Substitutions in a minibinder against a DUF3575 domain-containing protein

The target, a DUF3575 domain-containing protein from Flavobacteriales: MKKLSLTTLLFLAVSTCSWSQQYKTAVGIKGGYPSLGGLDIKHFLRPGFAVEGTIGGFSNTLLISALAEVQKSLPEPTGLDWYVGVGPTLGVTSGTYILSVNGVVGVDYTFQDFPLNLSLDTGPVLSLSPIGFGWGGGLAIRYAFK

The starting minibinder, 63 residues long: PEFERAFLVAIAERMPDKNFPLFLLAARGVLGMFAAYEGPEALEEAEEIMEEMVERHRRARSQ

The predicted pose of the binder on its target:
């Protein structure tokens, strides 16, 4: 074969990933939309399966998000994982509620010589109250516990 | 903002030099996102936190 196609290279890259992660629990801060960010915790219930919770807000609005995530480690570089997830966001403000379902795809990097974890994700936001559609994302900094 | 400052500064004091620039960039990103929702006072606080992180890292490394 003279050259591998992009599709073949992507298939091989995905096939070399394993259901795994670099830590069991990580606690830190996350900024973004729609959660608007604050305190963030990511915890693996099984190899490659995590729950992530975020509580924060701005002004007079409290936002709570939860995500169920599946995560795989890339063979290189060491410490880099990718994940996909889905979950609700509930917002409470004066006299009303915000409710959405969010999807994410992201990357999760854990430093090899210091227990620091970074993640960056993006994905659709399906608002249920009020009805609407948007796009969100997040950037997190966490301390990782193995 | 007191939790975020304490968290970031504690990490900054303990982080090795080689990883500090990437950490600082990520912290600037997160603090910038927080400030985008809250306004110019939050931006000023974000800059203060960033300066404290750099100072505490430098002090910790100079012995």
């Amino acid at each position: 074969m003279k050259k591998l196609s992009l599709t073949t290279l992507l298939f091989l890259a995905v096939s070399t990933c394993s259901w795994s992660q670099q830590y069991k629990t990580a606690v830190g801060i996350k900024g973004g939309y729609p959660s608007l960010g604050g305190l963030d915790i990511k915890h693996f219930l099984r190899p490659g399966f995590a729950v992530e919770g975020t509580i924060g807000g701005f002004s007079n609005t409290l936002l709570i998000s939860a995500l169920a995530e599946v995560q795989k480690s890339l063979p290189e570089p060491t410490g880099l994982d990718w994940y996909v997830g889905v979950g609700p966001t509930l917002g409470v403000t004066s006299g009303t509620y915000i409710l959405s379902v969010n999807g994410v795809v992201g990357v999760d990097y854990t430093f090899q010589d210091f227990p620091l974890n970074l993640s960056l994700d993006t994905g659709p936001v399906l608002s249920l109250s009020p009805i609407g559609f948007g796009w969100g994302g997040g950037l997190a900094i966490r301390y990782a516990f193995k | 903002p007191e939790f975020e400052r304490a968290f970031l500064v504690a990490i900054a004091e303990r982080m090795p030099d080689k990883n500090f620039p990437l950490f600082l960039l990520a912290a600037r990103g997160v603090l910038g996102m927080f400030a985008a929702y809250e306004g110019p006072e939050a931006l000023e606080e974000a800059e203060e936190i960033m300066e404290e992180m750099v100072e505490r890292h430098r002090r910790a490394r100079s012995q």

The site was a largely hydrophobic face of the target's strands, where I29, L39, L116, L118, L139 and I141 lay among several glycines. Target loop residues F111, D113 and F114 formed one flank, and L36 and F58 another. The binder covered this surface with its first two helices and the loop between them.

All structures and binding effects described here were computed, and none was measured. Each trial applied one or more substitutions to the incumbent, meaning the best design so far.

Trial 1 made K18Q/V30N in helix 2. Binder K18 had formed a salt bridge with target D113, while V30 sat against target I29, L139 and I141. The pair sharply lowered predicted affinity and was dropped. Q18 hydrogen-bonded to D113, and N30 to the backbone of L139. These bonds probably failed to repay the loss of a charge pair and the burial of a polar amide among hydrophobic side chains.

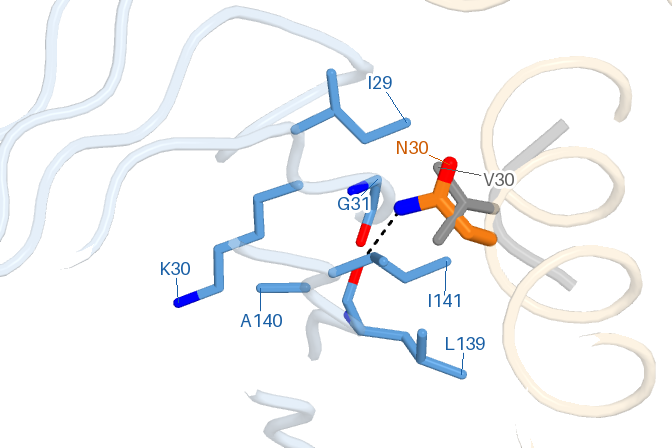
V30N near target I29, L139 and I141, with the old side chain gray, the new one orange and target residues blue. In every panel, a dashed line is a polar contact in that particular model; a bond that most other predictions lack is treated as absent in the text.

Trial 2 made I11M in helix 1, where isoleucine had touched target F114 and L116. Modelled association with the target improved, and the variant became the incumbent. M11 kept both neighbors and also reached target Y143, suggesting that a longer, more flexible hydrophobic chain fitted this spot better.

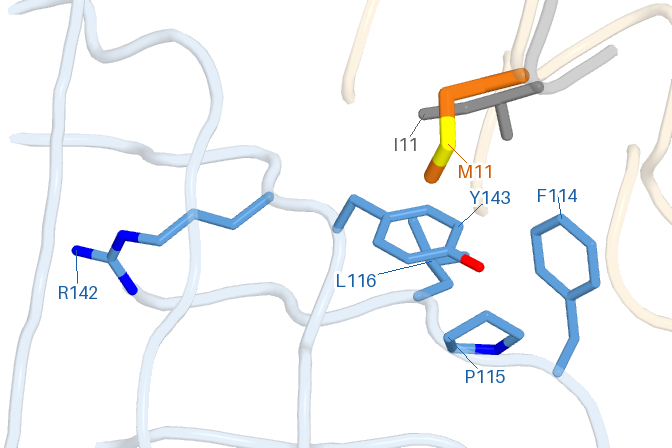
I11M beside target F114, L116 and Y143.

Trial 3 combined E4P/N19D/Y37H. Binder E4 had touched target I29, N19 had met F111 and hydrogen-bonded to D113, and Y37 had rested on L36. The set rendered the binder more potent in the prediction, and all three were carried forward. P4 stayed on I29, D19 kept F111 but lost the hydrogen bond, and H37 touched target L36 and F58. Proline may suit the start of a helix and a nonpolar neighbor, but no substitution could be credited individually.

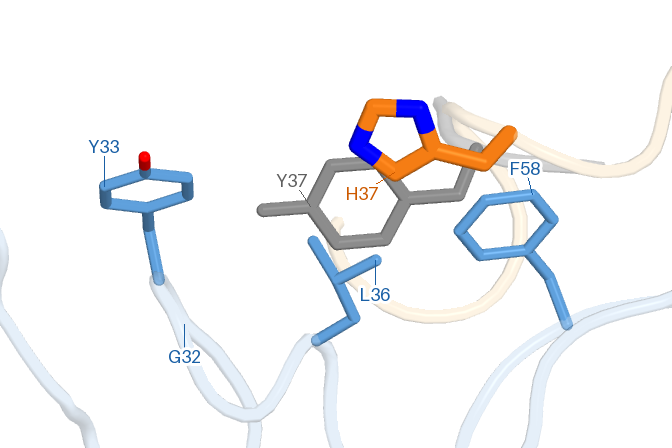
Y37H near target G32, L36 and F58.

Trial 4 made P4Y/M33I. Binder P4 had lain against target I29, and M33 against G31 and L139. Predicted recognition of the target deteriorated greatly, so the incumbent stayed. Y4 still touched I29, whereas I33 exchanged L139 for target G32, and binder H37 lost target F58. Isoleucine's shorter reach may have mattered, as may the removal of proline.

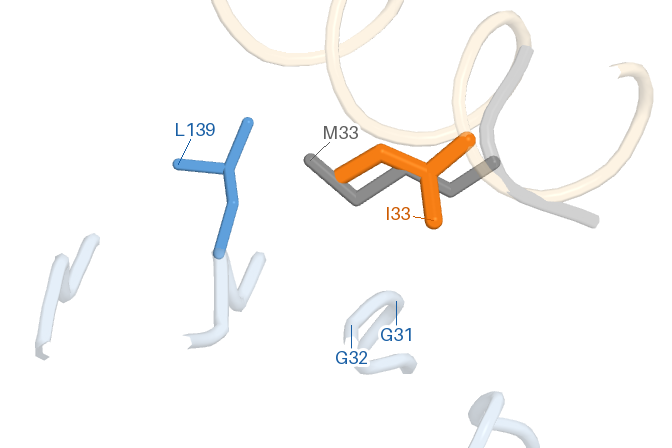
M33I beside target G31, G32 and L139.

Trial 5 made A27K at a helix 2 alanine that only grazed target I141. In this variant the binder's computed hold was far weaker, and it was discarded. No reliable bound arrangement emerged, so new contacts could not be read. A long, charged chain plausibly had no place so close to the hydrophobic face.

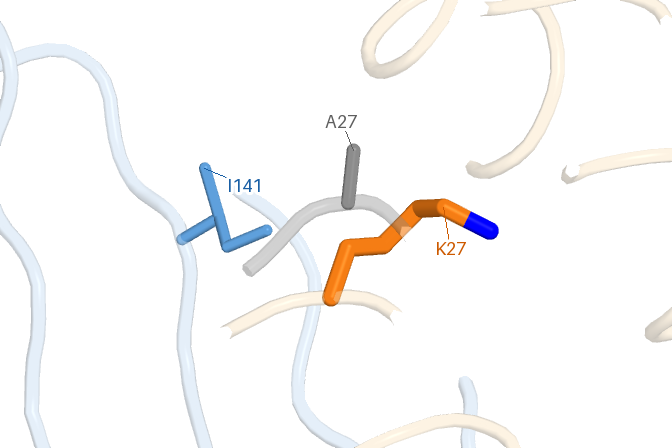
A27K with target I141.

Trial 6 made A26S at the neighboring alanine, which nestled against target L118 and I141. The substitution left predicted affinity about unchanged, and the incumbent kept its alanine. Serine touched the same residues, so it was apparently small enough to fit, although its hydroxyl brought no evident benefit.

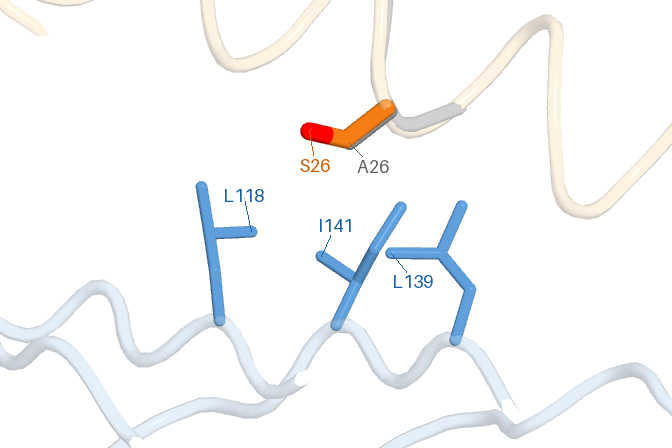
A26S among target L118, L139 and I141.

Trial 7 made P4V alone, replacing the proline that touched target I29. Modelled association deteriorated, and proline was retained. Valine also touched I29, so the contacts did not explain the difference. Proline's rigid ring may have helped to set the first turn of helix 1.

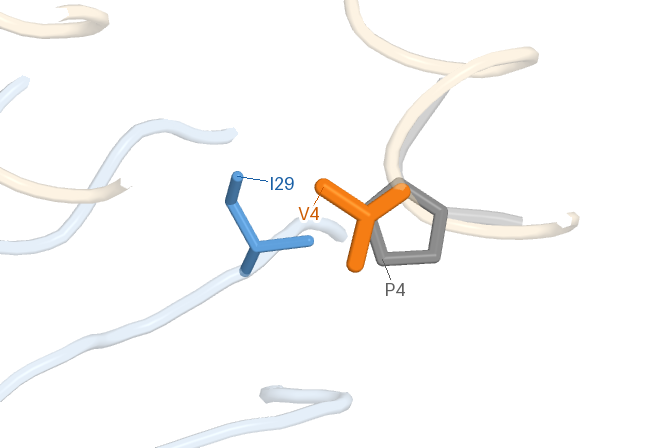
P4V next to target I29.

Trial 8 paired V30L/M33I. Binder V30 had met target I29, L139 and I141, and M33 had covered G31 and L139. The pair was predicted to make the binder less potent and was not kept. L30 additionally reached target K30 and G31, and I33 added G32, but binder F34 lost I29 and G37, and binder M15 lost L116. Extra bulk at the center may have disturbed the packing around it.

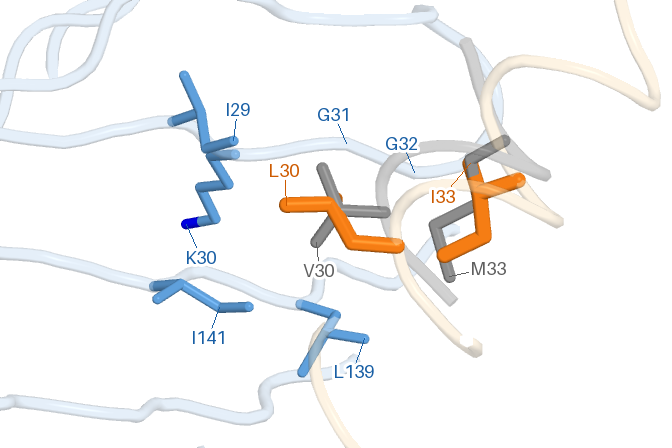
V30L/M33I over target I29, G31, L139 and I141.

Trial 9 made P1S/A10G, at the binder's N-terminus and within helix 1. Neither original residue had a lasting contact with the target. Predicted recognition improved, and this variant became the incumbent. S1 and G10 made no persistent contact either, leaving the gain unexplained by the interface. Glycine usually destabilizes a helix, so the result offered no general rule.

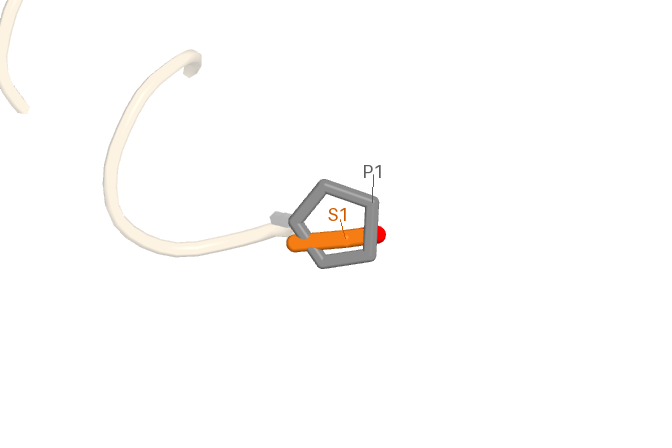
P1S, with no target residue near enough to be drawn.

Trial 10 combined M15Y/P16Y/E38I. Binder loop residues M15 and P16 had both leaned on target F114, and E38 on target F58. The variant's expected hold was much weaker, and it was set aside. Its position on the target was uncertain. Two large rings and the loss of a proline could have reshaped the loop between the helices, though E38I may also have contributed.

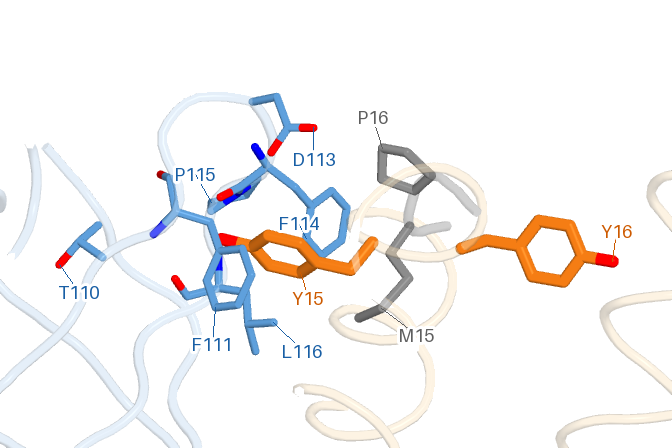
M15Y/P16Y laid onto the earlier design's pose, near target F111, D113, F114 and L116.

Trial 11 made A26I/F34S. Binder A26 had touched target L118 and I141, while F34 had spread across I29, K30, G31, G37 and G38. Together they lowered computed affinity steeply and were rejected. I26 added target L139, but S34 offered only a hydrogen bond to the G37 backbone. Glycines leave a flat surface that an aromatic ring can cover and serine probably could not. Crowding at binder position 26 was another possible cost.

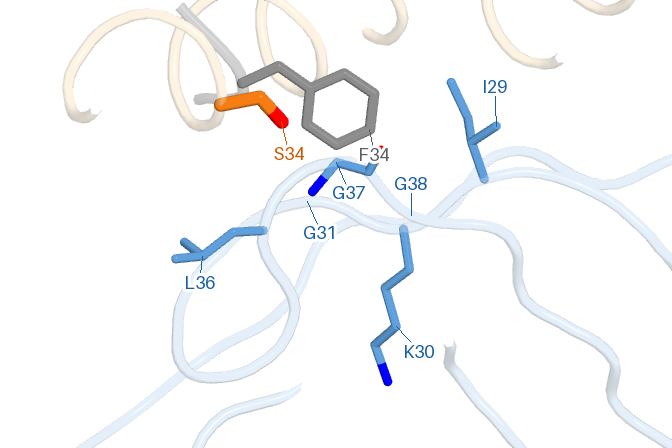
F34S near target I29, K30, G31, G37 and G38.

Trial 12 made K18Y/A26E, replacing the lysine paired with target D113 and the alanine against target L118 and I141. Predicted association deteriorated severely, and the incumbent stood. Y18 found no stable partner, while E26 added target L139 and hydrogen-bonded to the backbone of S119 and A140. Burying a carboxylate and surrendering the salt bridge likely outweighed those additions.

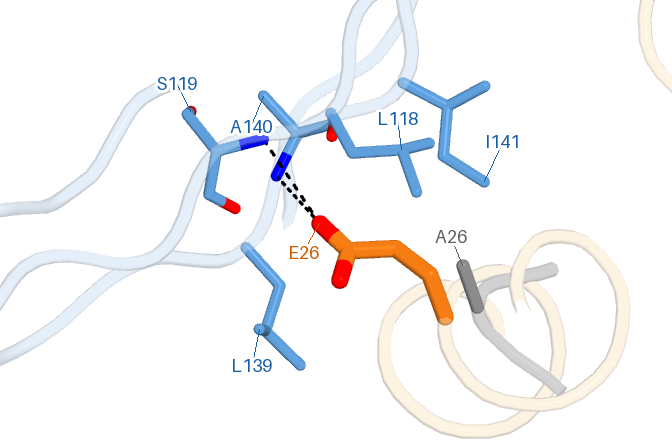
A26E among target L118, S119, L139, A140 and I141.

Trial 13 combined V9L/M11I/V30A. Binder V9 had no regular target partner, M11 had touched target L116 and Y143, and V30 had met I29, L139 and I141. The set left the modelled binder far less potent and was dropped. L9 stayed out of contact, I11 lost Y143, and A30 merely brushed the strands, while binder F34 lost target I29, K30 and G31. Undoing the earlier methionine gain and underfilling the center probably both counted.

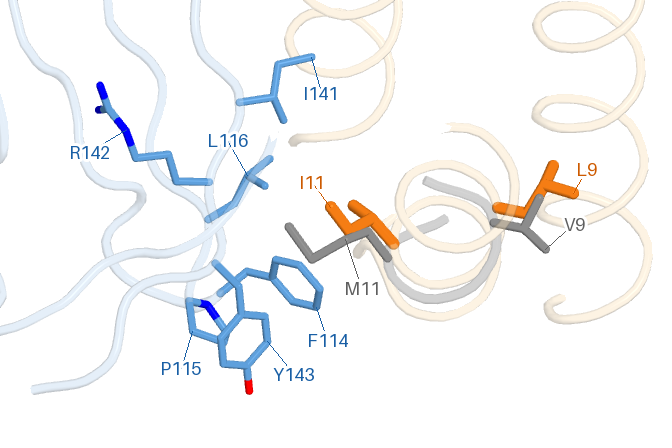
M11I/V9L with target F114, L116 and Y143.

Trial 14 made L8Q at a helix 1 leucine resting on target I29. Computed recognition deteriorated greatly, so leucine stayed. Q8 still touched I29, and binder E38 even gained a hydrogen bond to the backbone of target S59. The likely problem was the nature of the contact, since a polar amide gains less than leucine from leaving water to lie against isoleucine.

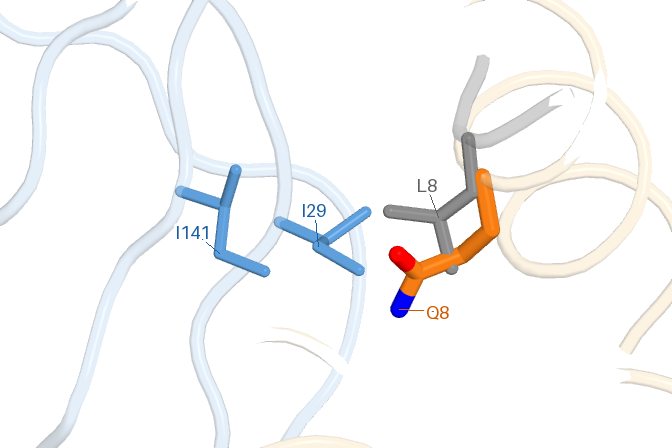
L8Q near target I29 and I141.

Trial 15 combined K18H/D19R/L22W. Binder K18 had paired with target D113, D19 had touched F111 with its negative charge close to D113, and L22 had spanned F111 and L118. The variant's predicted hold was weaker, and it was not adopted. R19 formed a salt bridge with D113 and H18 a hydrogen bond, but W22 lost L118. Relieving the charge repulsion apparently did not offset the changes at positions 18 and 22.

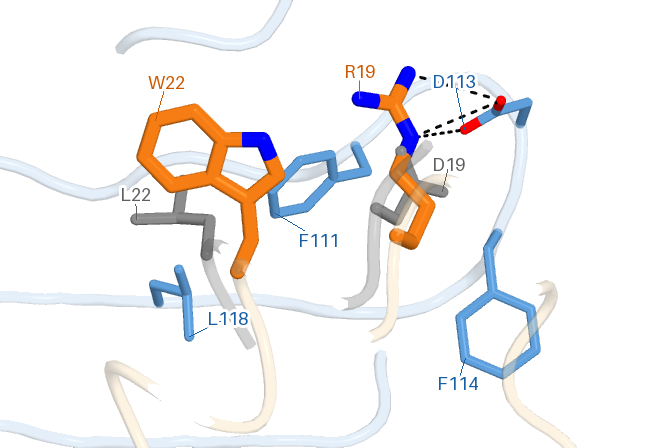
D19R/L22W beside target F111, D113, F114 and L118.

Trial 16 made K18G/F23W/A27W. Besides the K18 salt bridge to target D113, this involved binder F23, seated on target L116 and I141, and A27, which skimmed I141. The substitutions cut expected affinity heavily and were discarded. The complex could not be modelled with confidence. Two tryptophans a turn apart may have overfilled the interface, and glycine may have loosened helix 2.

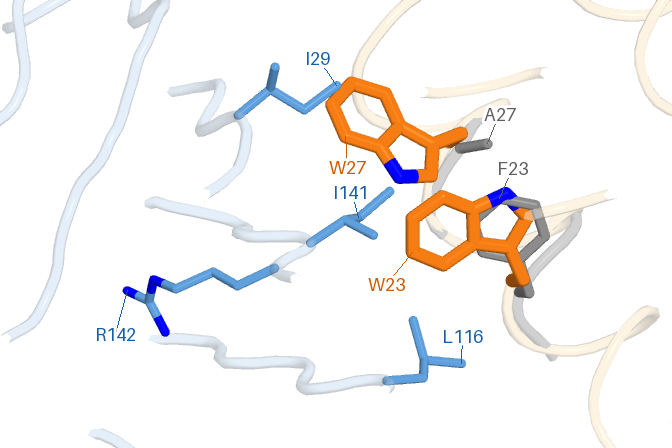
F23W/A27W laid onto the earlier design's pose, near target I29, L116, I141 and R142.

Trial 17 paired F34Q/H37I. Binder F34 had covered target I29, K30, G31, G37 and G38, and H37 had touched L36. Modelled association held roughly steady, and the incumbent remained. Q34 hydrogen-bonded to the backbone of target G37 and G57, while I37 met L36 and F58. Glutamine's reach to exposed backbone, the isoleucine packing, or both may have compensated for the missing ring.

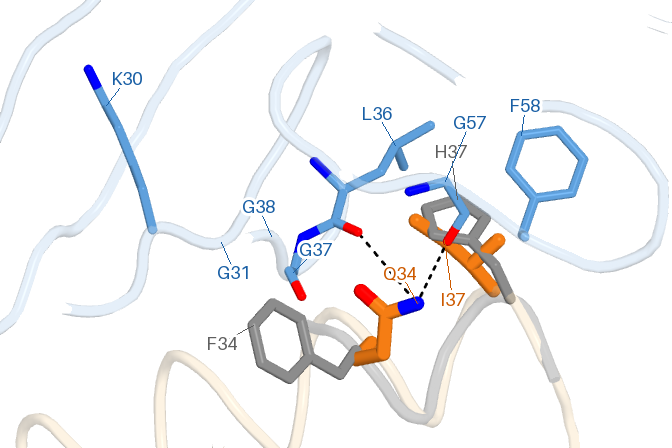
F34Q/H37I near target L36, G37, G57 and F58.

Trial 18 combined L8F/K18L/H37V. Binder L8 had touched target I29, K18 had paired with D113, and H37 had rested on L36. The set was predicted to render the binder far less potent and was rejected. No dependable placement was found, so the cause remained open. Added bulk at position 8 and the missing positive charge at position 18 were both candidates.

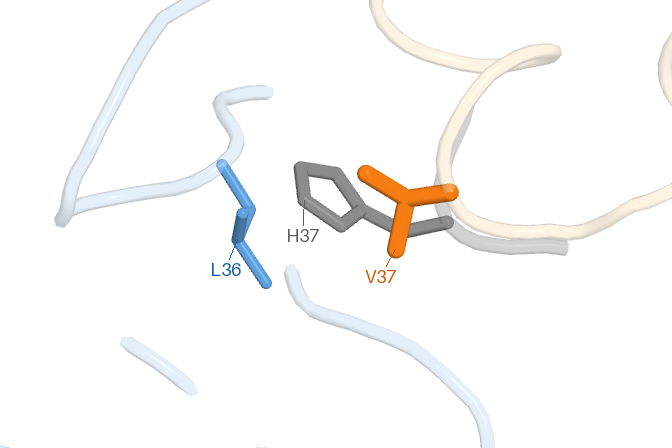
H37V laid onto the earlier design's pose, beside target L36.

The best design overall was the incumbent from trial 9, carrying P1S/E4P/A10G/I11M/N19D/Y37H. It was predicted to bind far better than the starting design, and its interface was modelled with confidence.

Its sequence: SEFPRAFLVGMAERMPDKDFPLFLLAARGVLGMFAAHEGPEALEEAEEIMEEMVERHRRARSQ

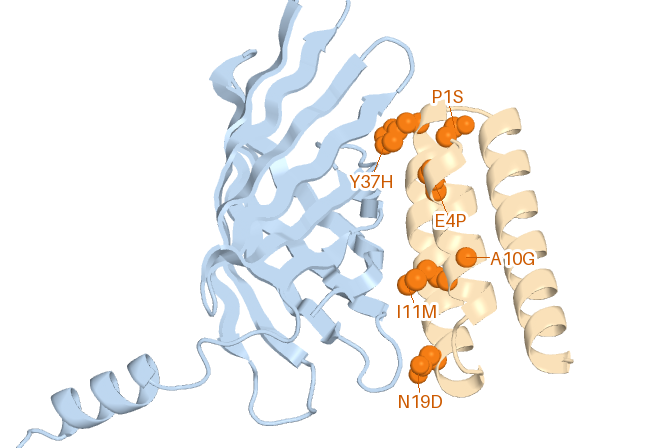
The whole final complex, with the target pale blue, the binder pale orange and side chains that differ from the start as orange spheres.

The predictions favored a closely fitted hydrophobic surface over the target's strands. Binder F3, F7 and L8 gathered around target I29, while L22, F23, A26, V30 and M33 covered the patch formed by target L116, L118, L139 and I141. Single substitutions gave the clearest guidance: proline over valine at binder position 4, leucine over glutamine at 8, methionine over isoleucine at 11, either alanine or serine at 26, and alanine over lysine at 27.

Combined substitutions pointed more tentatively to valine at 30, methionine at 33, the M15 and P16 loop against target F114, and lysine at 18 facing target D113. There was more latitude near the target's glycines, where binder F34 with H37 and Q34 with I37 fared about equally. The predictions generally disfavored charges or amides in the hydrophobic center and large side chains in place of small ones there, even when they brought new contacts or hydrogen bonds.